Substitutions in a minibinder against a Bacteroidales Arm domain protein

The target was an Arm DNA-binding domain-containing protein from Bacteroidales, and the sequence used may represent a single domain of it. The binding site spanned several strands and their neighbouring loops, with many arginines and lysines alongside aromatic and proline side chains.

Target sequence: MKELSNTKVTVRLRKVEDRKEWYLYIESYPVFVTGKKQPQRIREYLNRIVTTVEWDKTRTARTEADGSKTYKPKRNDNGLIICRSEINQESILYADGVRKLHQREYDNADLYSDTETAQAEQKECSL

The starting design was a 65-residue minibinder: SREDYDPNDPDQSLVYRMAEAMNEREFMRGIRRLRRAGTMPEMLEDWSDRELRQLYRVMRRFIAQ

The predicted pose of the binder on its target:
Amino acid sequence: MKELSNTKVTVRLRKVEDRKEWYLYIESYPVFVTGKKQPQRIREYLNRIVTTVEWDKTRTARTEADGSKTYKPKRNDNGLIICRSEINQESILYADGVRKLHQREYDNADLYSDTETAQAEQKECSL
Amino acid sequence: SREDYDPNDPDQSLVYRMAEAMNEREFMRGIRRLRRAGTMPEMLEDWSDRELRQLYRVMRRFIAQ
């Protein structure tokens, strides 16, 4: 993985039932897990709730099982979810900090794997 | 808490099956059809075409193992 990470970590929202509020969570995909036939989607909830999310009506909404539409949140140029109320800024910045940490962990794991592979290949050639 | 452990999750399996069965051009065409229909796997809804092409390449590397 020279130019791009194998795994992308994203801040996402899950609606709080019956309220105009959303839980923040971190989603990592693809995650390759020993013993799984397919790459996995890993979610981590942050115990933070945001309000006043701006929705991107220019992109196709997901149609939910009950027929309702779920739009994608608007994101700024830095990828941060846009909320109208400033009260949400601390939570959004916190979530981005966690995202960056996880992203670096995946990036580093990819580097270690590449290094281990190169060392194993070199060792095999020397034997 | 960690929530989404479902080995039969159709979103997780769809992208893998597409990457297994298709070349990169076919994969991107399929992805664009899903995007237009509003049936993209949830984890991919915010991904760019560049990121989706990289995903294809990562998947092919995994499949080749």

All structures and binding changes were computed, not measured in the lab. Each variant was built on the best design so far, the incumbent, and compared with it. All substitutions were in the binder.

D49E appeared to have no effect on predicted binding. Position 49, in the binder's third helix, had no lasting contact with the target as either aspartate or glutamate. Elsewhere, binder Tyr5 left target Lys36 and binder Glu45 lost its salt bridge to target Arg12, at no evident cost. The starting design remained the incumbent.

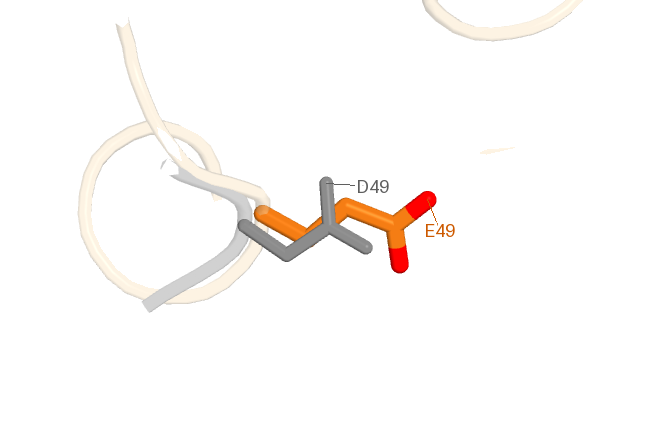
D49E, with the old side chain in gray and the new one in orange; target residues, blue in these close-ups, are too distant to be drawn here. Dashes in these pictures mark polar contacts in a single prediction; the text follows the consensus of the predictions, so the two can differ.

The computed verdict on E3A was that it was inconsequential, and it was not kept. Glu3, in the binder's N-terminal loop, had formed a salt bridge with target Arg14 and rested against target Tyr45. Alanine only grazed target Ile42, Arg43 and Glu44. The glutamate's contacts therefore seemed dispensable, as exposed ion pairs often are.

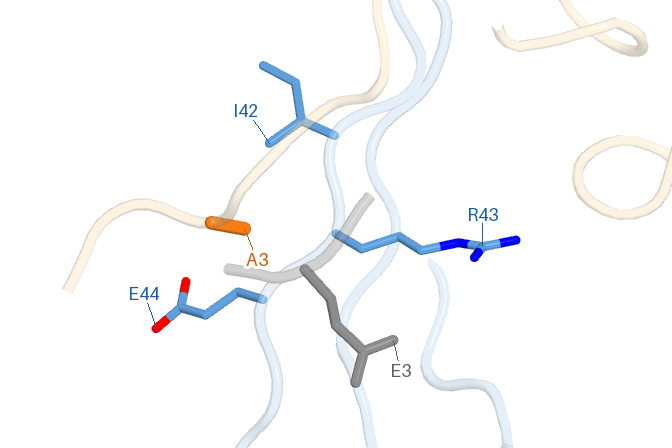
E3A near target Ile42, Arg43 and Glu44, with the old binder laid onto the new pose.

Q54K left the design an equally good binder in the prediction. In the third helix, Gln54 had lain against target Leu4, whereas lysine lay against target Asn6, and binder Arg61 lost its hydrogen bond to that asparagine. One peripheral arrangement had apparently been traded for another of similar worth, and the incumbent stood.

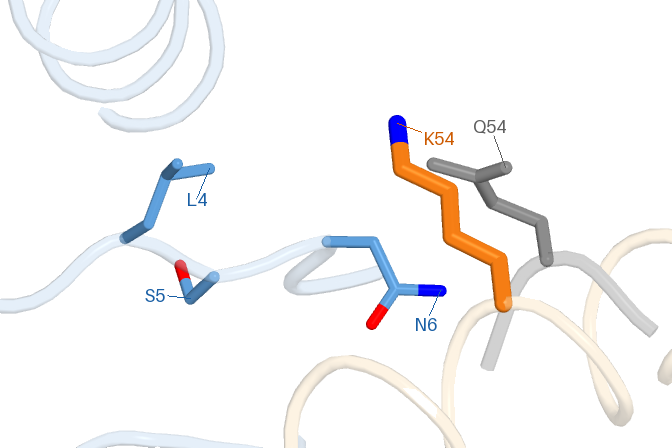
Q54K with target Leu4, Ser5 and Asn6.

Carrying S13A, the binder formed a stronger predicted interaction than the incumbent did. Position 13, in the first helix, only brushed target Gln38 before and after, so direct contact did not explain the gain. Alanine favors helices more than serine does and may have steadied this segment. Binder Tyr5 gained contact with target Ile42, and target Arg43 switched its salt bridge from binder Glu42 to binder Asp9. This variant became the incumbent.

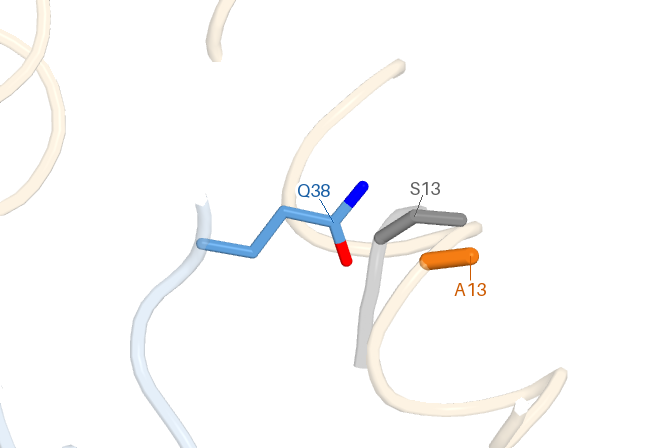
S13A beside target Gln38.

E42Q seemed to leave predicted affinity intact. Glu42, in the binder loop between the second and third helices, had formed salt bridges with target Arg12 and Arg41. Glutamine hydrogen-bonded to target Arg41 and Arg43 instead, while keeping the backbone hydrogen bond to Arg12 and the contact with Arg62. Binder Asp9 lost its pairing with target Arg43. A neutral polar side chain of the same length could apparently stand in for the acid, but it was not adopted.

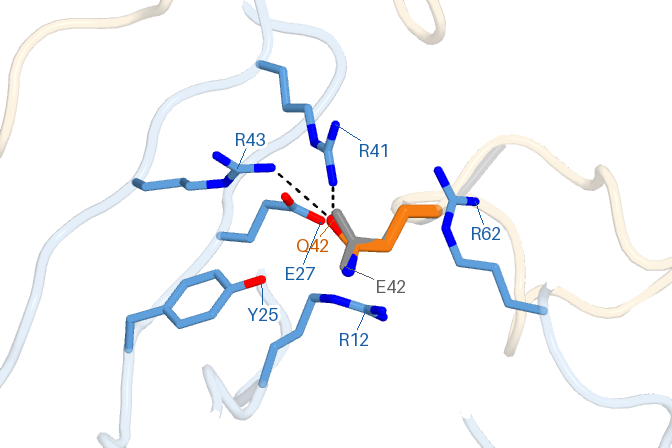
E42Q among target Arg12, Tyr25, Glu27, Arg41, Arg43 and Arg62.

R36K with E42N appeared to impair predicted binding, and the pair was dropped. Position 36, in the binder's second helix, stayed at the fringe of target Thr60. Asn42 hydrogen-bonded to target Arg12 but, unlike glutamate or glutamine, did not engage target Arg41. Binder Asp9 again lost target Arg43, while binder Arg2 and Glu3 gained contacts with target Glu44 and Arg43, respectively. The shorter reach of asparagine was a plausible cause, although neither substitution was tested alone.

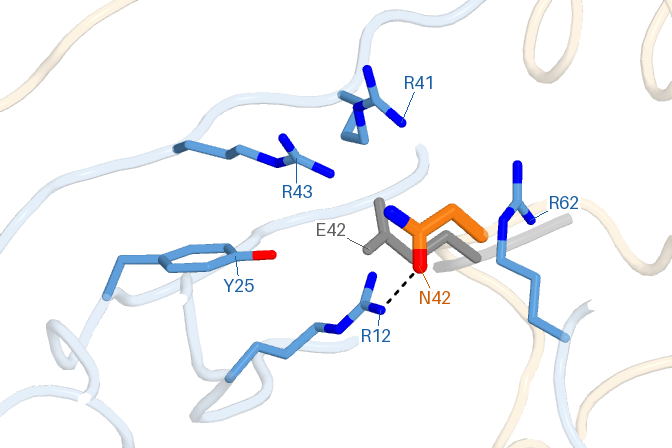
E42N with target Arg12, Tyr25, Arg41, Arg43 and Arg62.

For E42P with Q54M, the computed verdict was strongly detrimental. Pro42 kept the backbone hydrogen bond to target Arg12 and the contact with target Arg62, but had no polar side chain to offer Arg12 or Arg41. Met54 touched target Asn6, as Gln54 did in this incumbent. The Tyr5 and Asp9 contacts gained with S13A also disappeared. Proline's rigidity and lack of polarity made it the likelier culprit, though the pairing left that unproven. Neither substitution was retained.

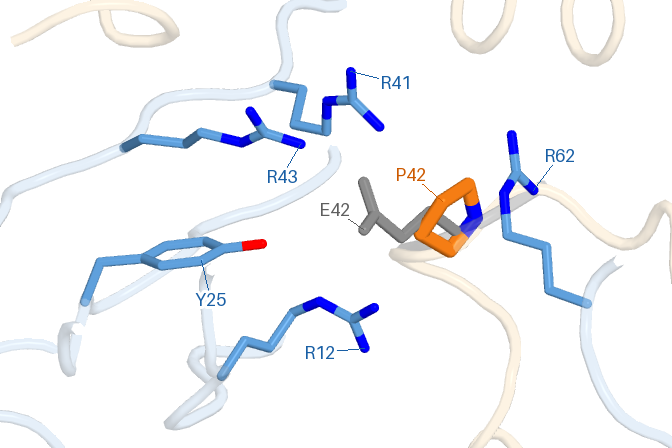
E42P with target Arg12, Tyr25, Arg41, Arg43 and Arg62.

F62L left the design a much weaker predicted binder and was discarded. Phe62, near the end of the third helix, had nestled against target Phe32, Lys37 and Pro39, whereas leucine reached only Phe32. Binder Tyr5, Tyr16 and Val58 also lost contact with target Ile42, Pro39 and Asn6, respectively. A broad aromatic ring suits a patch made of a phenyl group, a proline and a lysine's hydrocarbon stem, and hydrophobicity alone did not seem to be enough.

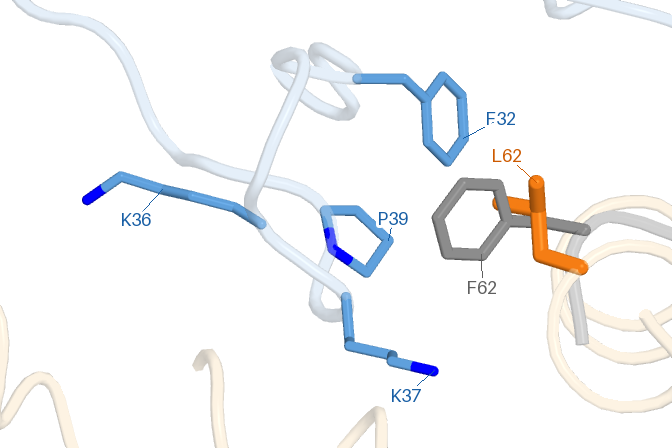
F62L with target Phe32, Lys36, Lys37 and Pro39.

Carrying G38M, the binder formed a far weaker modelled interaction than the incumbent, which stayed in place. Gly38, in the loop after the second helix, had made a backbone-to-backbone hydrogen bond with target Thr63. Methionine lost this bond and leaned on target Thr60. Binder Asp9 and Asp11 lost salt bridges to target Arg43 and Arg41, and binder Tyr5 left target Ile42, although binder Gln12 gained a hydrogen bond to the backbone of target Pro39. Glycine probably allowed a close approach or a backbone turn that a side chain hindered.

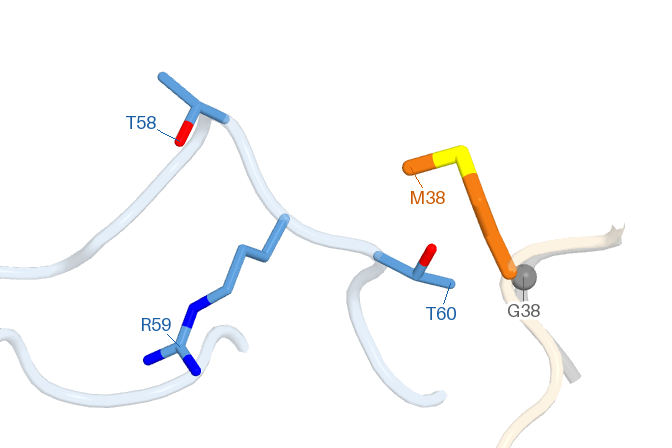
G38M near target Thr58, Arg59 and Thr60, with the old binder laid onto the new pose.

Q12V with N23S seemed to enhance predicted affinity, and both were carried forward. Gln12, in the binder's first helix, had touched target Pro39 and Gln40 and hydrogen-bonded to the backbone of target Arg41. Valine simply sat against Arg41. Loop position 23 had no persistent target contact as asparagine or serine. The contacts did not explain the gain, and it could not be assigned to either substitution.

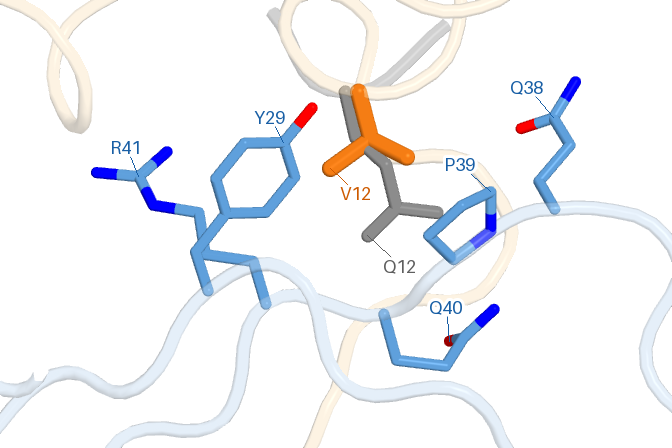
Q12V with target Tyr29, Gln38, Pro39, Gln40 and Arg41.

P41W appeared to impair predicted binding and was set aside. Pro41, in the same binder loop as Gly38, had only skimmed target Arg62, and tryptophan found no stable partner. Its neighbour Glu42 lost its side-chain interactions with target Arg12 and Arg41. New contacts from binder Val12 to target Tyr29 and from binder Gln54 to the backbone of target Leu4 did not compensate. Proline may have mattered by shaping the loop, or the bulky indole may have disturbed it.

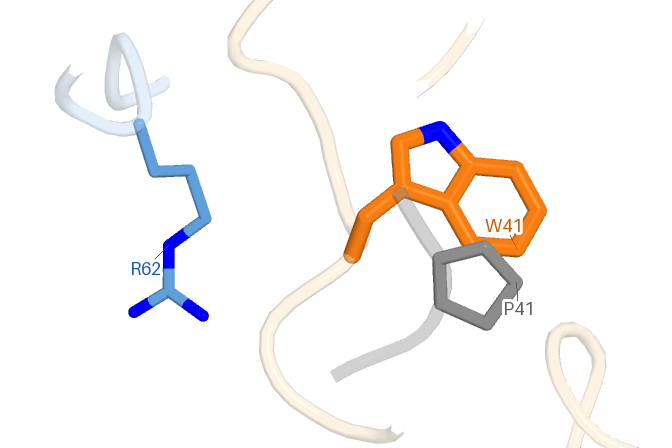
P41W near target Arg62.

The computed verdict on D6P with W47F was no real change, so the incumbent was kept. Asp6, in the binder's N-terminal loop, had been marginally in touch with target Gln40, and proline made no regular contact. Trp47, just before the third helix, had lain against target Lys8 and Tyr29, while phenylalanine held only Lys8. Binder Asp46 gained a salt bridge to target Arg12, and binder Tyr5 lost a hydrogen bond to target Lys36. These gains and losses may have cancelled.

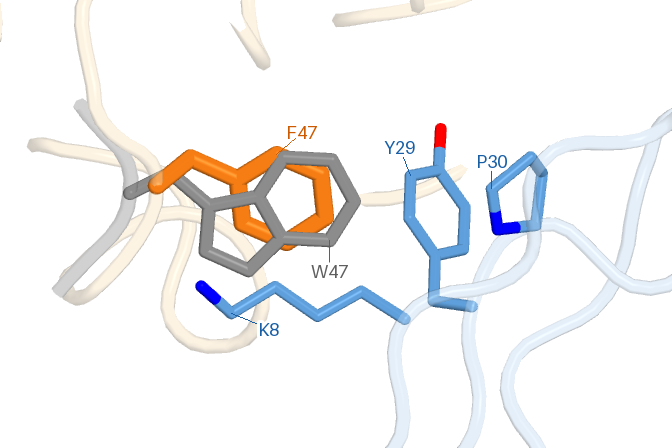
W47F with target Lys8, Tyr29 and Pro30.

E45D with W47F left the design a stronger predicted binder, and this variant became the incumbent. In the binder's interface loop, Asp45 kept the salt bridge to target Arg62, the backbone hydrogen bond to Arg59 and the contact with Lys72, but gave up Glu45's salt bridge to Arg12. Target Arg12 now paired with binder Asp46 and hydrogen-bonded to the backbone of binder Met43. Phe47 touched both target Lys8 and Tyr29. Meanwhile, binder Glu42 lost its salt bridges and binder Val12 left target Arg41. The shorter acid may have let the loop settle around Arg12. Since W47F had brought no gain alongside D6P, E45D probably contributed, but it was never tested alone.

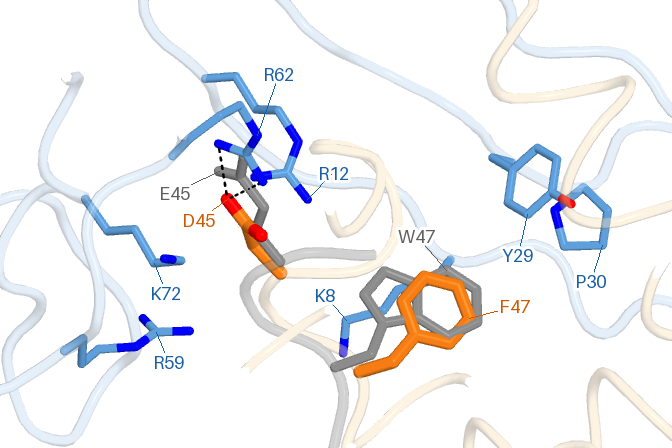
E45D and W47F with target Lys8, Arg12, Tyr29, Pro30, Arg59, Arg62 and Lys72.

Carrying M40L and F47M, the binder formed a predicted interaction that matched the incumbent's, and neither was adopted. Loop residue 40 bonded to target Arg62 through its backbone, which leucine did as well as methionine. Met47 kept target Lys8 but lost Tyr29, and binder Met43 lost its backbone bond to target Arg12. In this combination, neither that bond nor an aromatic ring at position 47 seemed essential.

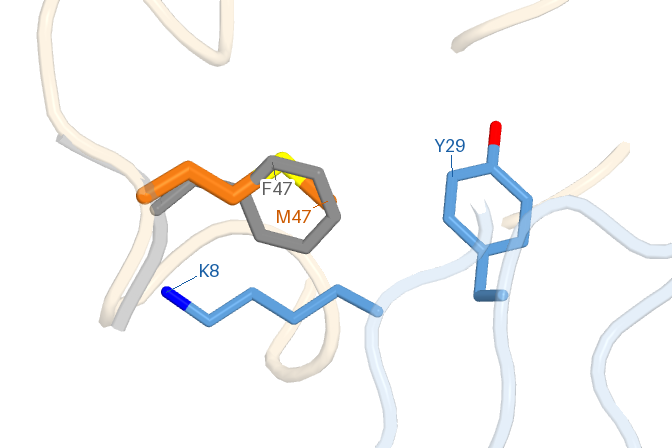
F47M with target Lys8 and Tyr29.

R35K seemed to leave predicted affinity unchanged. Both side chains, in the binder's second helix, made only glancing contact with target Thr60. The swap preserved the charge at a position with little apparent role in the interface, and the incumbent stood.

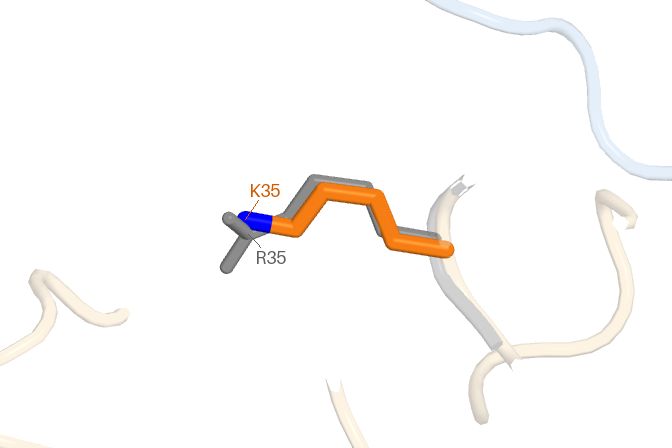
R35K, with no target residue close enough to be drawn.

D46Y with F47L appeared to impair predicted binding severely and was rejected. Binder Asp46 had formed salt bridges with target Arg12, Arg59 and Arg75. Tyrosine lay against target Thr10, Arg12 and Arg75 and hydrogen-bonded to Arg75, but could not offset their positive charge. Leu47 kept the contacts with target Lys8 and Tyr29. Binder Glu42 and Met43 lost their hold on target Arg12, and binder Glu51 lost its close fit against target Lys8, despite new contacts from binder Val12, Tyr16 and Glu42 elsewhere. Given the tolerance seen at position 47, removing the acid from this arginine cluster was the likelier cause, though it was not isolated.

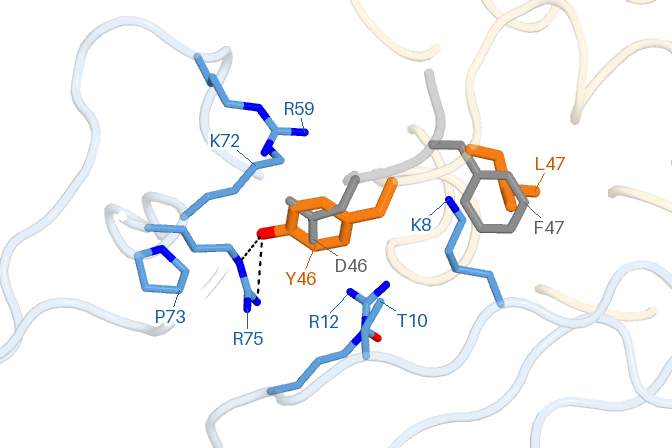
D46Y and F47L with target Lys8, Thr10, Arg12, Arg59, Lys72, Pro73 and Arg75.

For G38D with F62E, the computed verdict was detrimental, and the incumbent was retained. Binder Asp38 formed a salt bridge with target Arg59 and hydrogen bonds with target Thr60, but lost glycine's backbone bond to target Thr63. Glu62, like leucine earlier, touched target Phe32 without reaching Lys37 or Pro39. Binder Met40 and Glu42 lost contact with target Arg62, and binder Met43 with target Arg12, while binder Tyr5, Val12 and Tyr16 gained contacts. Either substitution could have been responsible, as both removed interactions that had also vanished in earlier unfavorable variants.

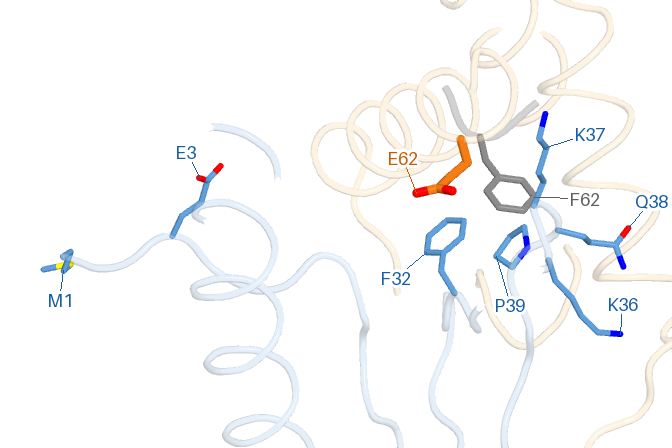
F62E with target Met1, Glu3, Phe32, Lys36, Lys37, Gln38 and Pro39.

The best design overall carried Q12V, S13A, N23S, E45D and W47F. It was predicted to bind far better than the starting design, with a confidently modelled interface.

Final sequence: SREDYDPNDPDVALVYRMAEAMSEREFMRGIRRLRRAGTMPEMLDDFSDRELRQLYRVMRRFIAQ

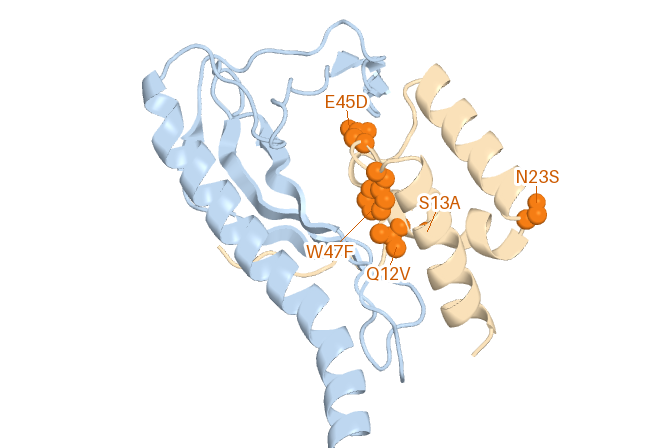
The final complex, with the target in pale blue, the binder in pale orange and the side chains that differ from the start as orange spheres.

Against this target, the predictions favored an acidic binder loop facing the arginines, with Asp46 among target Arg12, Arg59 and Arg75 and Asp45 beside target Arg62. Position 42 did best with a long polar side chain, either glutamate or glutamine. Gly38 and Pro41 appeared to support this loop, whose backbone bonded to target Arg12, Arg59, Arg62 and Thr63. The other favored feature was aromatic Phe62 against target Phe32, Lys37 and Pro39. Around it, binder Tyr16, Met43, Leu44, Leu55, Val58 and Met59 covered the surface from target Tyr29 to Pro39, and binder Asp9, Asp11 and Glu51 paired with target Arg41 or Lys8, though none of these was varied.

The predictions also favored alanine at binder position 13, valine at 12 together with serine at 23, and phenylalanine at 47 together with Asp45. Positions 3, 35, 49 and 54 tolerated the single substitutions tried. The modelled results argued against adding a side chain at 38, placing tryptophan at 41 or giving up the ring at 62 and, less certainly because those substitutions came in pairs, against asparagine or proline at 42 and loss of the acid at 46.